# Changing a minibinder against a 2Fe-2S ferredoxin-type protein

The binder covers a largely acidic surface of its target, formed by a short helix, the loops beside it, a cysteine-rich loop and the C-terminal tail. The target is a 2Fe-2S ferredoxin-type domain-containing protein from Alphaproteobacteria, and the binder is an 86-residue helical minibinder. Every structure and binding effect described here is computed, and none has been measured.

Target sequence: MISVYFIRNGKERIKVDVEPGFTLMEAAKKADIPEIPADCGGCCACGTCHVHVKTLDKIEPADYNSLETELLEVEDDYDRMTSRLSCQIQLNDKHNGLEVELRDNELL

Starting binder sequence: SRVERLARRMAREIGGQSRNMLRTYYKKVKKLVRKMESGEISEREAQAEMARFLERMGHAHFIIDFNRLSFDDFRELRDRLRRALQ

In silico complex, binder last:
């Protein structure tokens, strides 16, 4: 069992416990986190599962020149060190205690 | 206009499969417009960057249309995609 934390507005801290092998997006889905909509399917086809990693020692940045990076870079709040797509983070024991900040998504 | 037709095709083909993917394309076009406005990239560079993005996203059939877009056409496309998402 791995504990991960979704941070909302820098204040609310949402703990989610999942088995290793789940993606971070799947953990968010389990907790019904609306900032991470379920409809992208986790195939890296859109950037809606974007989060900002706070515990940087637990996760590497997205690979240079990857599709993940291209999808992240279209966002105004993109940060090379912290931005990740949660569907691309497959959780294992080293991620226990992982903290990510949720984005304020502005609907069009 | 041809930009209007391109926007409608994107809304139908891309937006019909995923509204979030259409939103991603809107954001990509918006970013390219900002880069051209600041002088960071030229019109030709914007076309090339979009072509690579289209290939990676599986929509290479749009490349010919994007290669004909001027800077003003990119601005118009941005606005039309935004309206299609509203």
């Amino acid at each position: 069992m791995i504990s991960v934390y979704f941070i909302r507005n820098g204040k609310e801290r949402i703990k989610v416990d999942v088995e290793p092998g789940f993606t971070l997006m799947e953990a968010a889905k389990k907790a019904d986190i609306p900032e991470i909509p379920a409809d992208c399917g986790g195939c890296c086809a859109c950037g809606t599962c974007h989060v900002h990693v706070k515990t940087l020692d637990k996760i590497e940045p997205a690979d240079y020149n990857s599709l993940e990076t291209e999808l992240l870079e279209v966002e105004d709040d993109y940060d090379r060190m912290t931005s990740r797509l949660s569907c691309q983070i497959q959780l294992n024991d080293k991620h226990n205690g992982l903290e990510v900040e949720l984005r304020d998504n502005e609907l069009l | 206009s041809r930009v209007e037709r391109l926007a409608r095709r994107m809304a139908r083909e891309i937006g019909g499969q995923s509204r979030n993917m259409l939103r991603t394309y809107y954001k990509k076009v918006k970013k390219l417009v900002r880069k051209m406005e600041s002088g960071e990239i030229s019109e030709r560079e914007a076309q090339a960057e979009m072509a690579r993005f289209l290939e990676r996203m599986g929509h290479a059939h749009f490349i010919i249309d994007f290669n004909r877009l001027s800077f003003d056409d990119f601005r118009e496309l941005r606005d039309r995609l935004r309206r299609a998402l509203q």

Each mutant is made from, and compared with, the best design so far, initially the starting binder. Changes are always in the binder, and the residues it touches belong to the target.

## Tyr26Phe, Arg34Ala and Arg56Glu

Q: Tyr26 rests against the target's Leu108, while Arg34 and Arg56 form salt bridges with its Asp76 and Glu70. Following Tyr26Phe, Arg34Ala and Arg56Glu, how does predicted binding compare?

A: It is worse. Phe26 keeps its contact, but both bridges disappear and Glu56 sits near the target's Glu70. Repulsion probably contributes, though no change is tested alone.

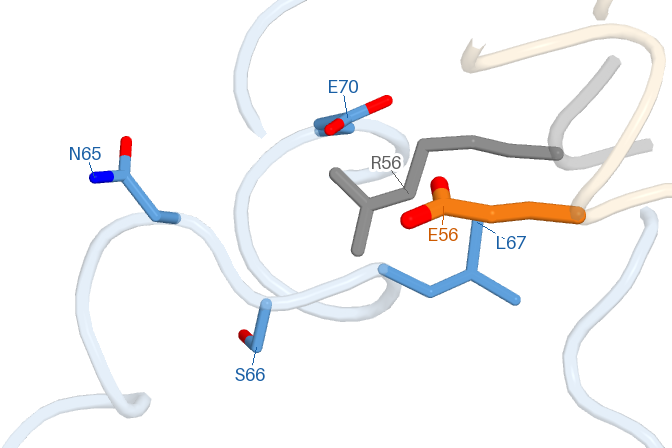
Arg56Glu near Asn65, Leu67 and Glu70, with the old side chain gray, the new one orange and target residues blue. The close-ups each come from a single predicted structure, whose polar contacts are dashed; only those that persist from model to model count as bonds in the text.

## Lys27Pro

Q: Lys27, in the binder's second helix, touches the target's Val74, pairs with Glu75 and lies near the like-charged Arg103. Would Lys27Pro likely compromise the hold?

A: Yes, severely, in the prediction. The model cannot place the binder reliably. Proline lacks the backbone hydrogen that a helix needs and probably distorts this one.

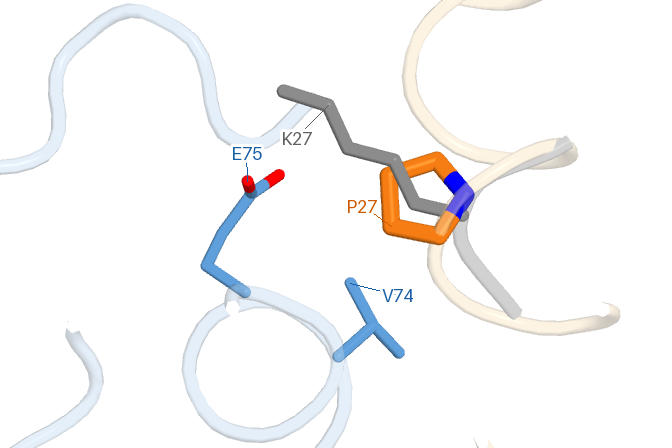
Lys27Pro beside the target's Val74 and Glu75.

## Lys27Arg

Q: If you tried Lys27Arg at that same spot against the target's Val74 and Glu75, what outcome would you anticipate?

A: A predicted decline. Arginine keeps both contacts, the salt bridge and the closeness to the target's Arg103, so the contacts do not explain the loss.

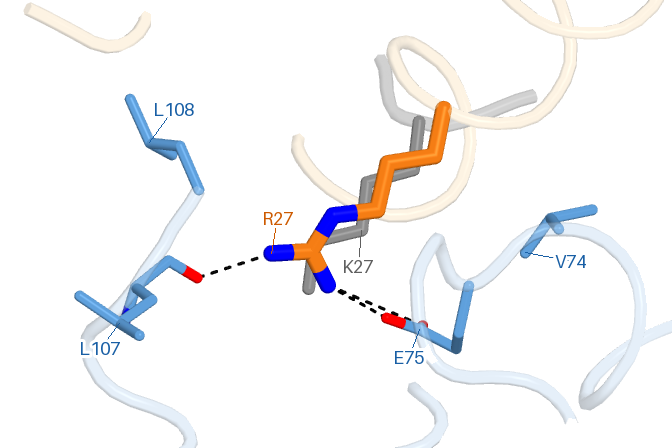
Lys27Arg with the target's Val74, Glu75, Leu107 and Leu108.

## Lys27Ile

Q: Lys27Ile puts a hydrocarbon where lysine meets the target's Val74 and Glu75. Is predicted binding better, or not?

A: Not. It is far worse, with no dependable binding position. Isoleucine branches right next to the backbone, a shape that may fit this spot poorly.

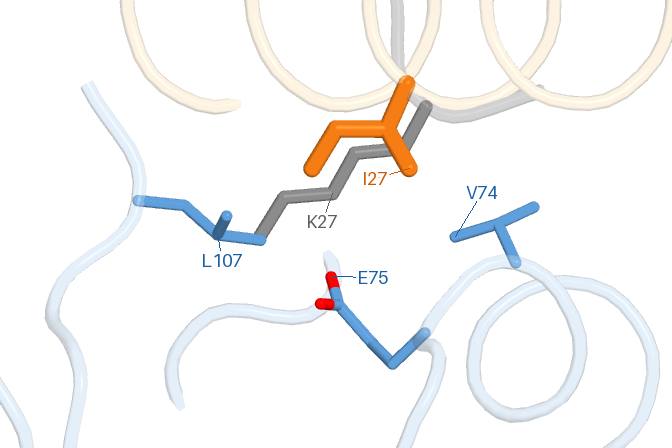
Lys27Ile near the target's Val74, Glu75 and Leu107.

## Lys28Asn, Lys30Glu and Lys31Arg

Q: Lys28 touches the target's Val74, Lys30 grazes Asp76, and Lys31 grazes Glu73 and Glu75. In the model, do Lys28Asn, Lys30Glu and Lys31Arg tighten or loosen the complex?

A: They loosen it. Asn28 still touches Val74, Arg31 pairs with Glu73, and Glu30 has no lasting partner. The binder's Arg23 also takes over the Glu75 bridge from Lys27. Losing positive charge beside an acidic surface may outweigh the new contacts.

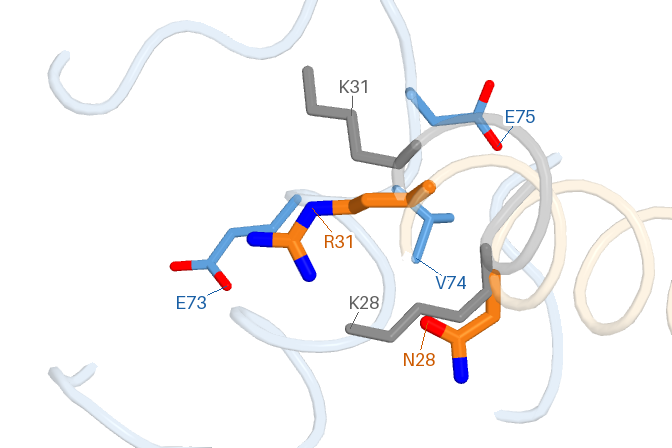
Lys31Arg and Lys28Asn beside the target's Glu73, Val74 and Glu75.

## Met57Tyr

Q: Met57, in the binder's third helix, lies against the target's Leu71. Following Met57Tyr, how does predicted binding compare with the best design so far?

A: It is worse, and the binder's placement becomes uncertain. A rigid ring may not fit where flexible methionine does.

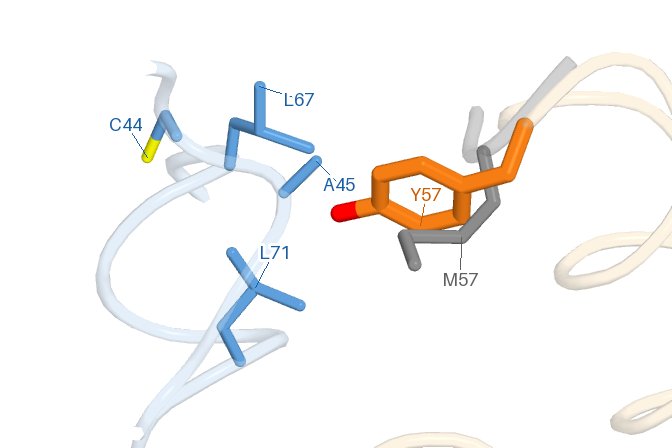
Met57Tyr near the target's Ala45, Leu67 and Leu71.

## Arg56Tyr

Q: Arg56 hydrogen-bonds to the backbone of the target's Asn65, leans on Leu67 and Glu70, and pairs with Glu70's charge. Would Arg56Tyr likely compromise the hold?

A: Yes, the model expects so. Tyrosine keeps the hydrogen bond and the packing but loses the salt bridge, which suggests that the positive charge matters here.

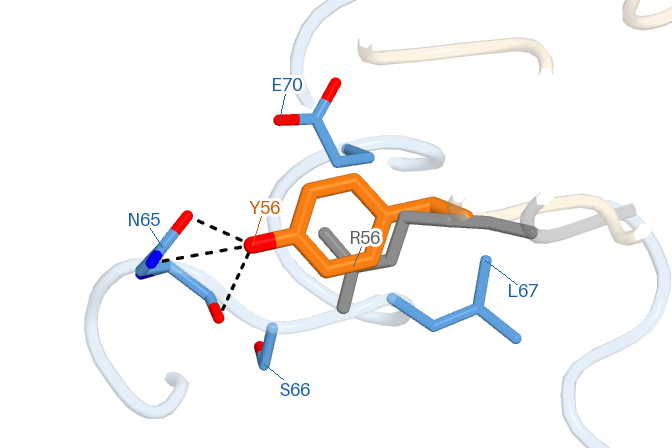
Arg56Tyr with the target's Asn65, Leu67 and Glu70.

## Met21Phe, Lys28Trp and Lys30Asn

Q: Met21 touches the target's Ala45, Lys28 touches Val74, and Lys30 brushes Asp76. What would you anticipate from Met21Phe, Lys28Trp and Lys30Asn?

A: A predicted decline. Phe21 spreads across the cysteine-rich loop, Trp28 adds a contact with Glu70, and Lys31 pairs with Glu73. However, the binder's Arg34 loses Asp76, Phe53 loses Glu70 and Met57 loses Leu71. The large rings may push the binder away from its earlier contacts.

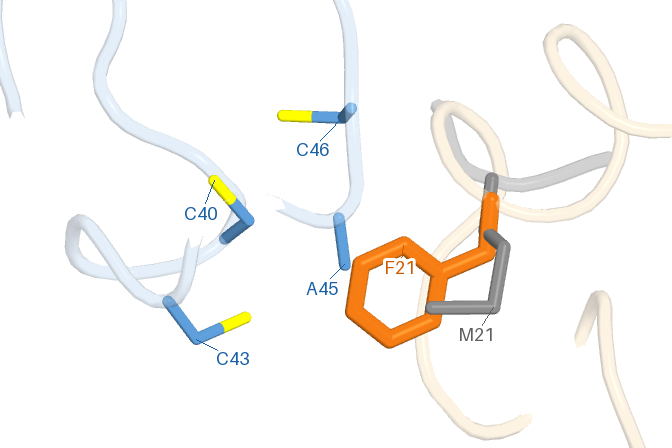
Met21Phe against the target's Cys40, Cys43, Ala45 and Cys46.

## Arg52Glu

Q: Arg52, in the third helix, forms a salt bridge with the target's Glu70. Is predicted binding better after Arg52Glu, or not?

A: Not. It is worse. Two negative charges now sit close together, so attraction has probably become repulsion.

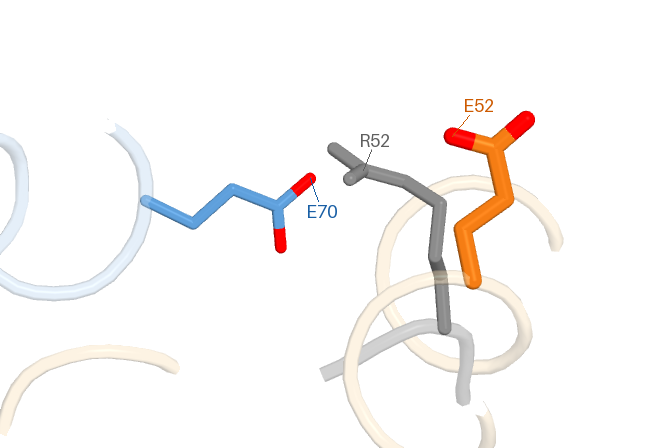
Arg52Glu beside the target's Glu70.

## Gln86Glu

Q: Gln86 ends the binder and makes no lasting contact with the target. In the model, does Gln86Glu tighten or loosen the complex?

A: Neither; it stays about the same, and the change is not kept. Glutamate also finds no partner, so its charge probably matters little here.

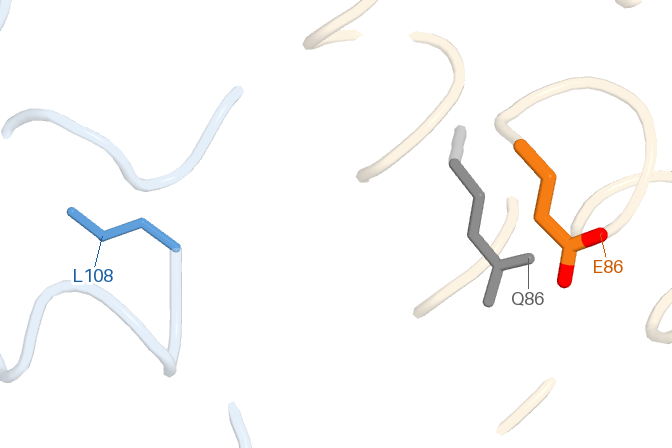
Gln86Glu with the target's Leu108.

## Lys27Leu

Q: Lys27 still touches the target's Val74 and pairs with Glu75, close to Arg103. Following Lys27Leu, how does predicted binding compare?

A: It is better, and this becomes the best design so far. Leu27 keeps the Val74 contact, while the binder's Arg23 takes over the Glu75 bridge, itself now near Arg103. Leucine branches farther out than isoleucine and suits helices better, so it may supply hydrophobic packing in a shape that fits.

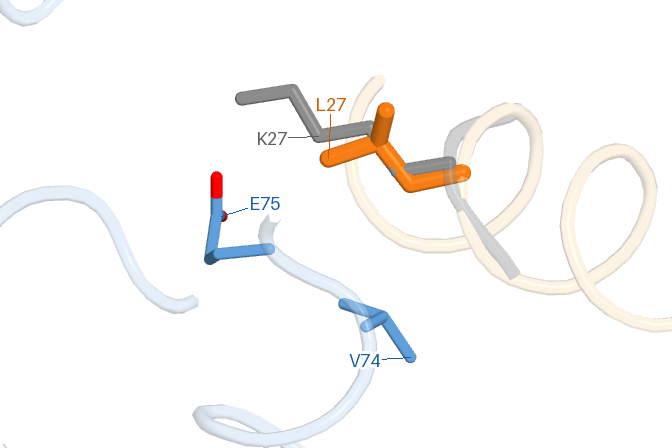
Lys27Leu beside the target's Val74 and Glu75.

## Thr24Asn, Leu27Tyr and Lys28Ala

Q: Thr24 grazes the target's Cys46, Gly47, Leu71 and Val74, and both Leu27 and Lys28 touch Val74. Would Thr24Asn, Leu27Tyr and Lys28Ala likely compromise the hold?

A: Yes, the predicted loss is large, and no reliable complex emerges. All three alter the fit around Val74, so the blame cannot be assigned to one.

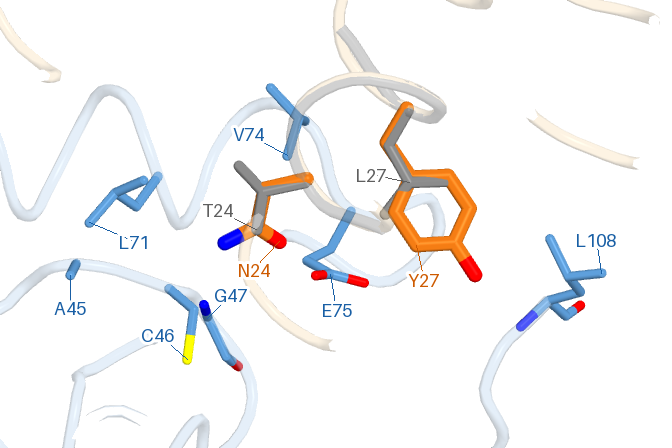
Thr24Asn and Leu27Tyr, laid onto the earlier design's pose, near the target's Cys46, Leu71 and Val74.

## Lys30Arg, Arg34Asp and Glu49Ser

Q: Lys30 and Arg34 now both pair with the target's Asp76, while Glu49 has no regular partner. What would you anticipate from Lys30Arg, Arg34Asp and Glu49Ser?

A: A predicted improvement, and all three are carried forward. Arg30 keeps the bridge, Asp34 and Ser49 make no lasting contact, and the binder's Lys31 settles against Val74. One partner for Asp76 appears sufficient, but which change brings the gain is unclear.

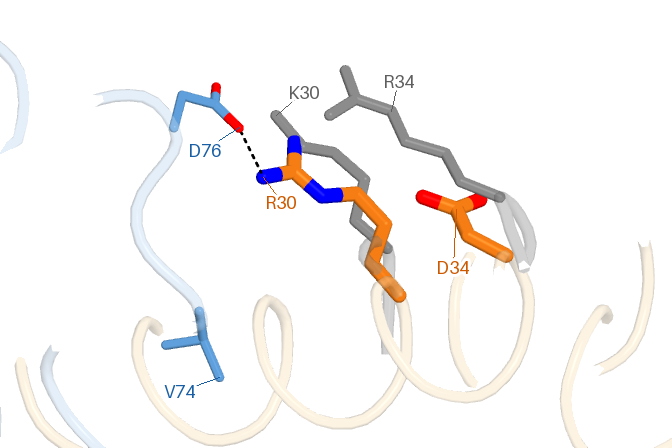
Lys30Arg and Arg34Asp near the target's Val74 and Asp76.

## Asn20Phe, Thr24Val and Leu27Lys

Q: Asn20 lies against the target's Cys46 and Thr48, Thr24 skims the same loop, and Leu27 touches Val74. Is predicted binding better after Asn20Phe, Thr24Val and Leu27Lys, or not?

A: Not. It is far worse. Phe20 and Val24 both touch Cys46, and Lys27 regains Glu75 as the binder's Arg23 loses it. Undoing the helpful leucine probably costs something, and phenylalanine may crowd the loop.

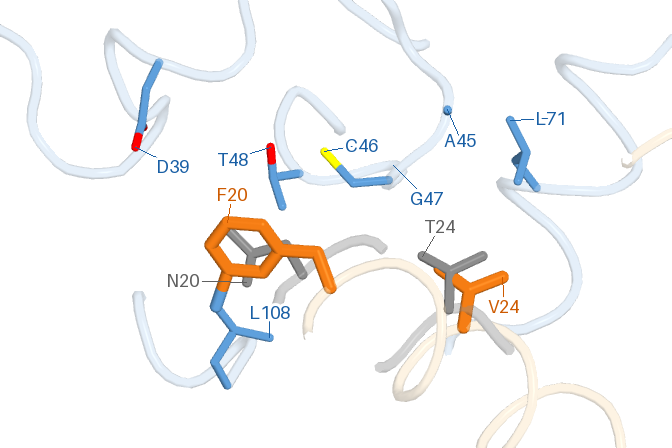
Asn20Phe and Thr24Val by the target's Asp39, Cys46 and Thr48.

## Arg23Ser, Leu27Met and Arg56Thr

Q: Arg23 pairs with the target's Glu75, Leu27 touches Val74, and Arg56 pairs with Glu70. In the model, do Arg23Ser, Leu27Met and Arg56Thr tighten or loosen the complex?

A: They loosen it greatly, leaving the binder's position unresolved. Removing two salt bridges is a plausible cause, and methionine's own effect cannot be separated.

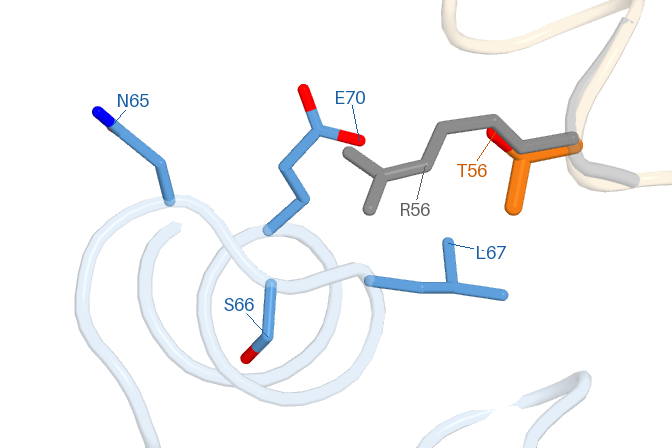
Arg56Thr, laid onto the earlier design's pose, near the target's Asn65, Leu67 and Glu70.

## Met21Ser, Arg23Glu and Arg56Ala

Q: Met21 only brushes the target's Ala45 and Cys46, while Arg23 and Arg56 hold Glu75 and Glu70. Following Met21Ser, Arg23Glu and Arg56Ala, how does predicted binding compare?

A: It is far worse, with no trustworthy placement. Both arginines are gone again, and an acid at position 23 would probably repel the target's Glu75.

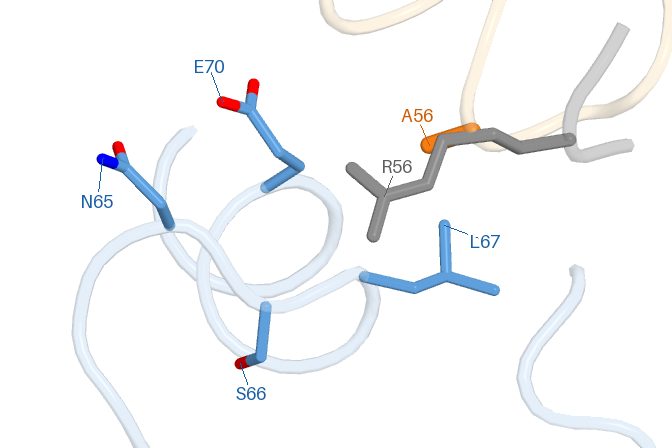
Arg56Ala near the target's Asn65, Leu67 and Glu70.

## Asn20Gly

Q: The side chain of Asn20 rests on the target's Cys46 and Thr48. Would Asn20Gly likely compromise the hold?

A: Unlikely; the hold is predicted to tighten, making this the best design so far. Gly20 gives up those contacts and hydrogen-bonds through its backbone to the target's Asp39. Having no side chain may let the helix approach the loop more closely.

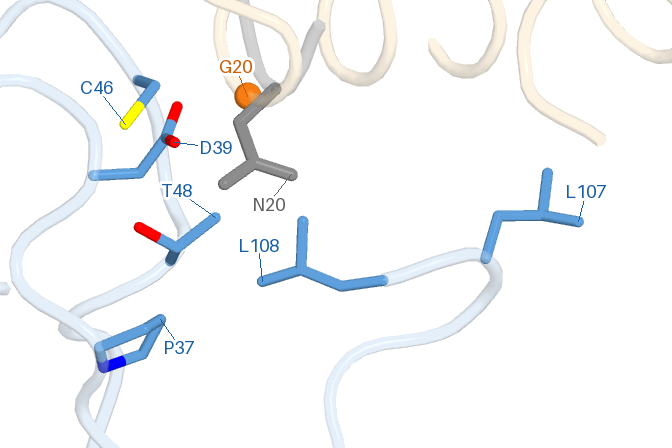
Asn20Gly near the target's Asp39, Cys46 and Thr48.

## Leu27Glu

Q: Leu27 sits against the target's Val74. If you tried Leu27Glu, what would you anticipate?

A: A large predicted decline. Glutamate still touches Val74, but its charge lies close to the target's Glu75, and the two probably repel.

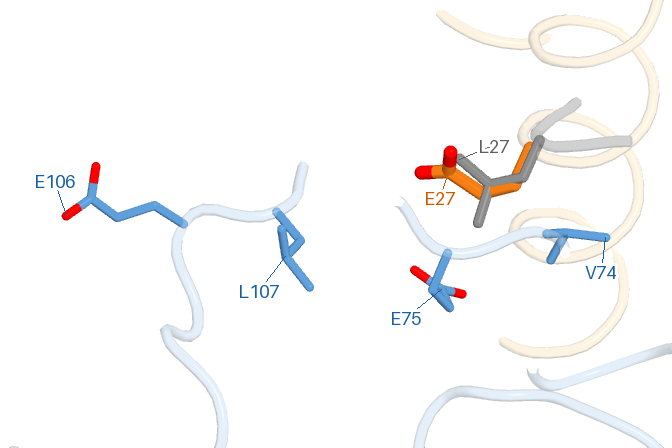
Leu27Glu beside the target's Val74, Glu75 and Glu106.

## Leu27Gln, Lys28Arg and Arg56Asp

Q: Leu27 and Lys28 share the target's Val74, and Arg56 engages Asn65, Leu67 and Glu70. Is predicted binding better after Leu27Gln, Lys28Arg and Arg56Asp, or not?

A: Not. It is far worse, and the model settles on no clear arrangement. A polar residue by Val74 and an acid by Glu70 could both contribute.

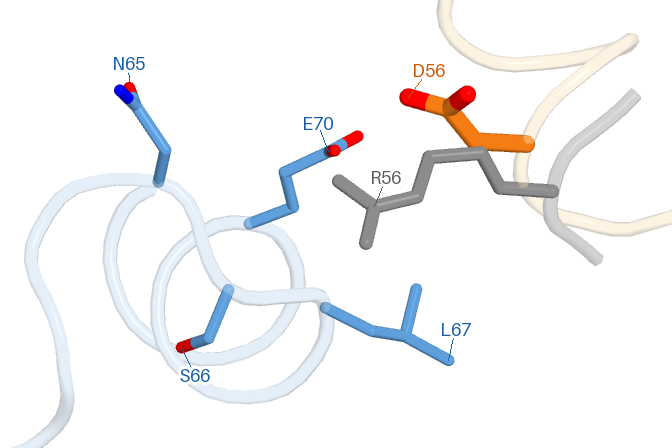
Arg56Asp near the target's Asn65, Leu67 and Glu70.

## The resulting design

The best design overall carries Asn20Gly, Lys27Leu, Lys30Arg, Arg34Asp and Glu49Ser. It is predicted to bind far better than the starting binder, and its interface is modelled with confidence.

Final binder sequence: SRVERLARRMAREIGGQSRGMLRTYYLKVRKLVDKMESGEISEREAQASMARFLERMGHAHFIIDFNRLSFDDFRELRDRLRRALQ

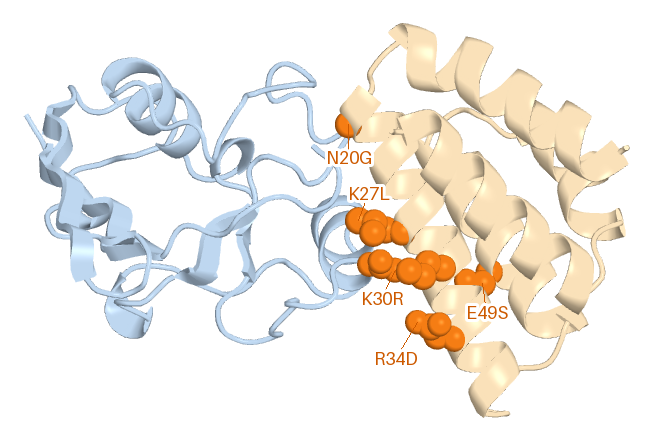
The final complex, with the target pale blue, the binder pale orange and the changed side chains as orange spheres.

## What this target wants from a binder

The predictions favor positive side chains facing the target's acids. The binder's Arg52 and Arg56 pair with Glu70, Arg23 with Glu75, and Arg30 with Asp76 and Glu106. Single changes support this at positions 52 and 56, while the evidence at 23 and 30 comes from combined changes.

They also favor well-fitted hydrophobic contacts. The binder's Leu27 meets the target's Val74, alongside Lys28 and Lys31, while Met57 meets Leu71. At position 20, glycine is preferred to asparagine, with its backbone bonding to the target's Asp39. The binder's Arg19 and Tyr26 engage the target's tail at Leu107.

The predictions argue against acids at binder positions 27 and 52, and probably at 23 and 56. They also disfavor proline, isoleucine or arginine at 27, and tyrosine at 56 or 57. Extra contacts alone do not ensure better predicted binding; shape and charge seem to count for more.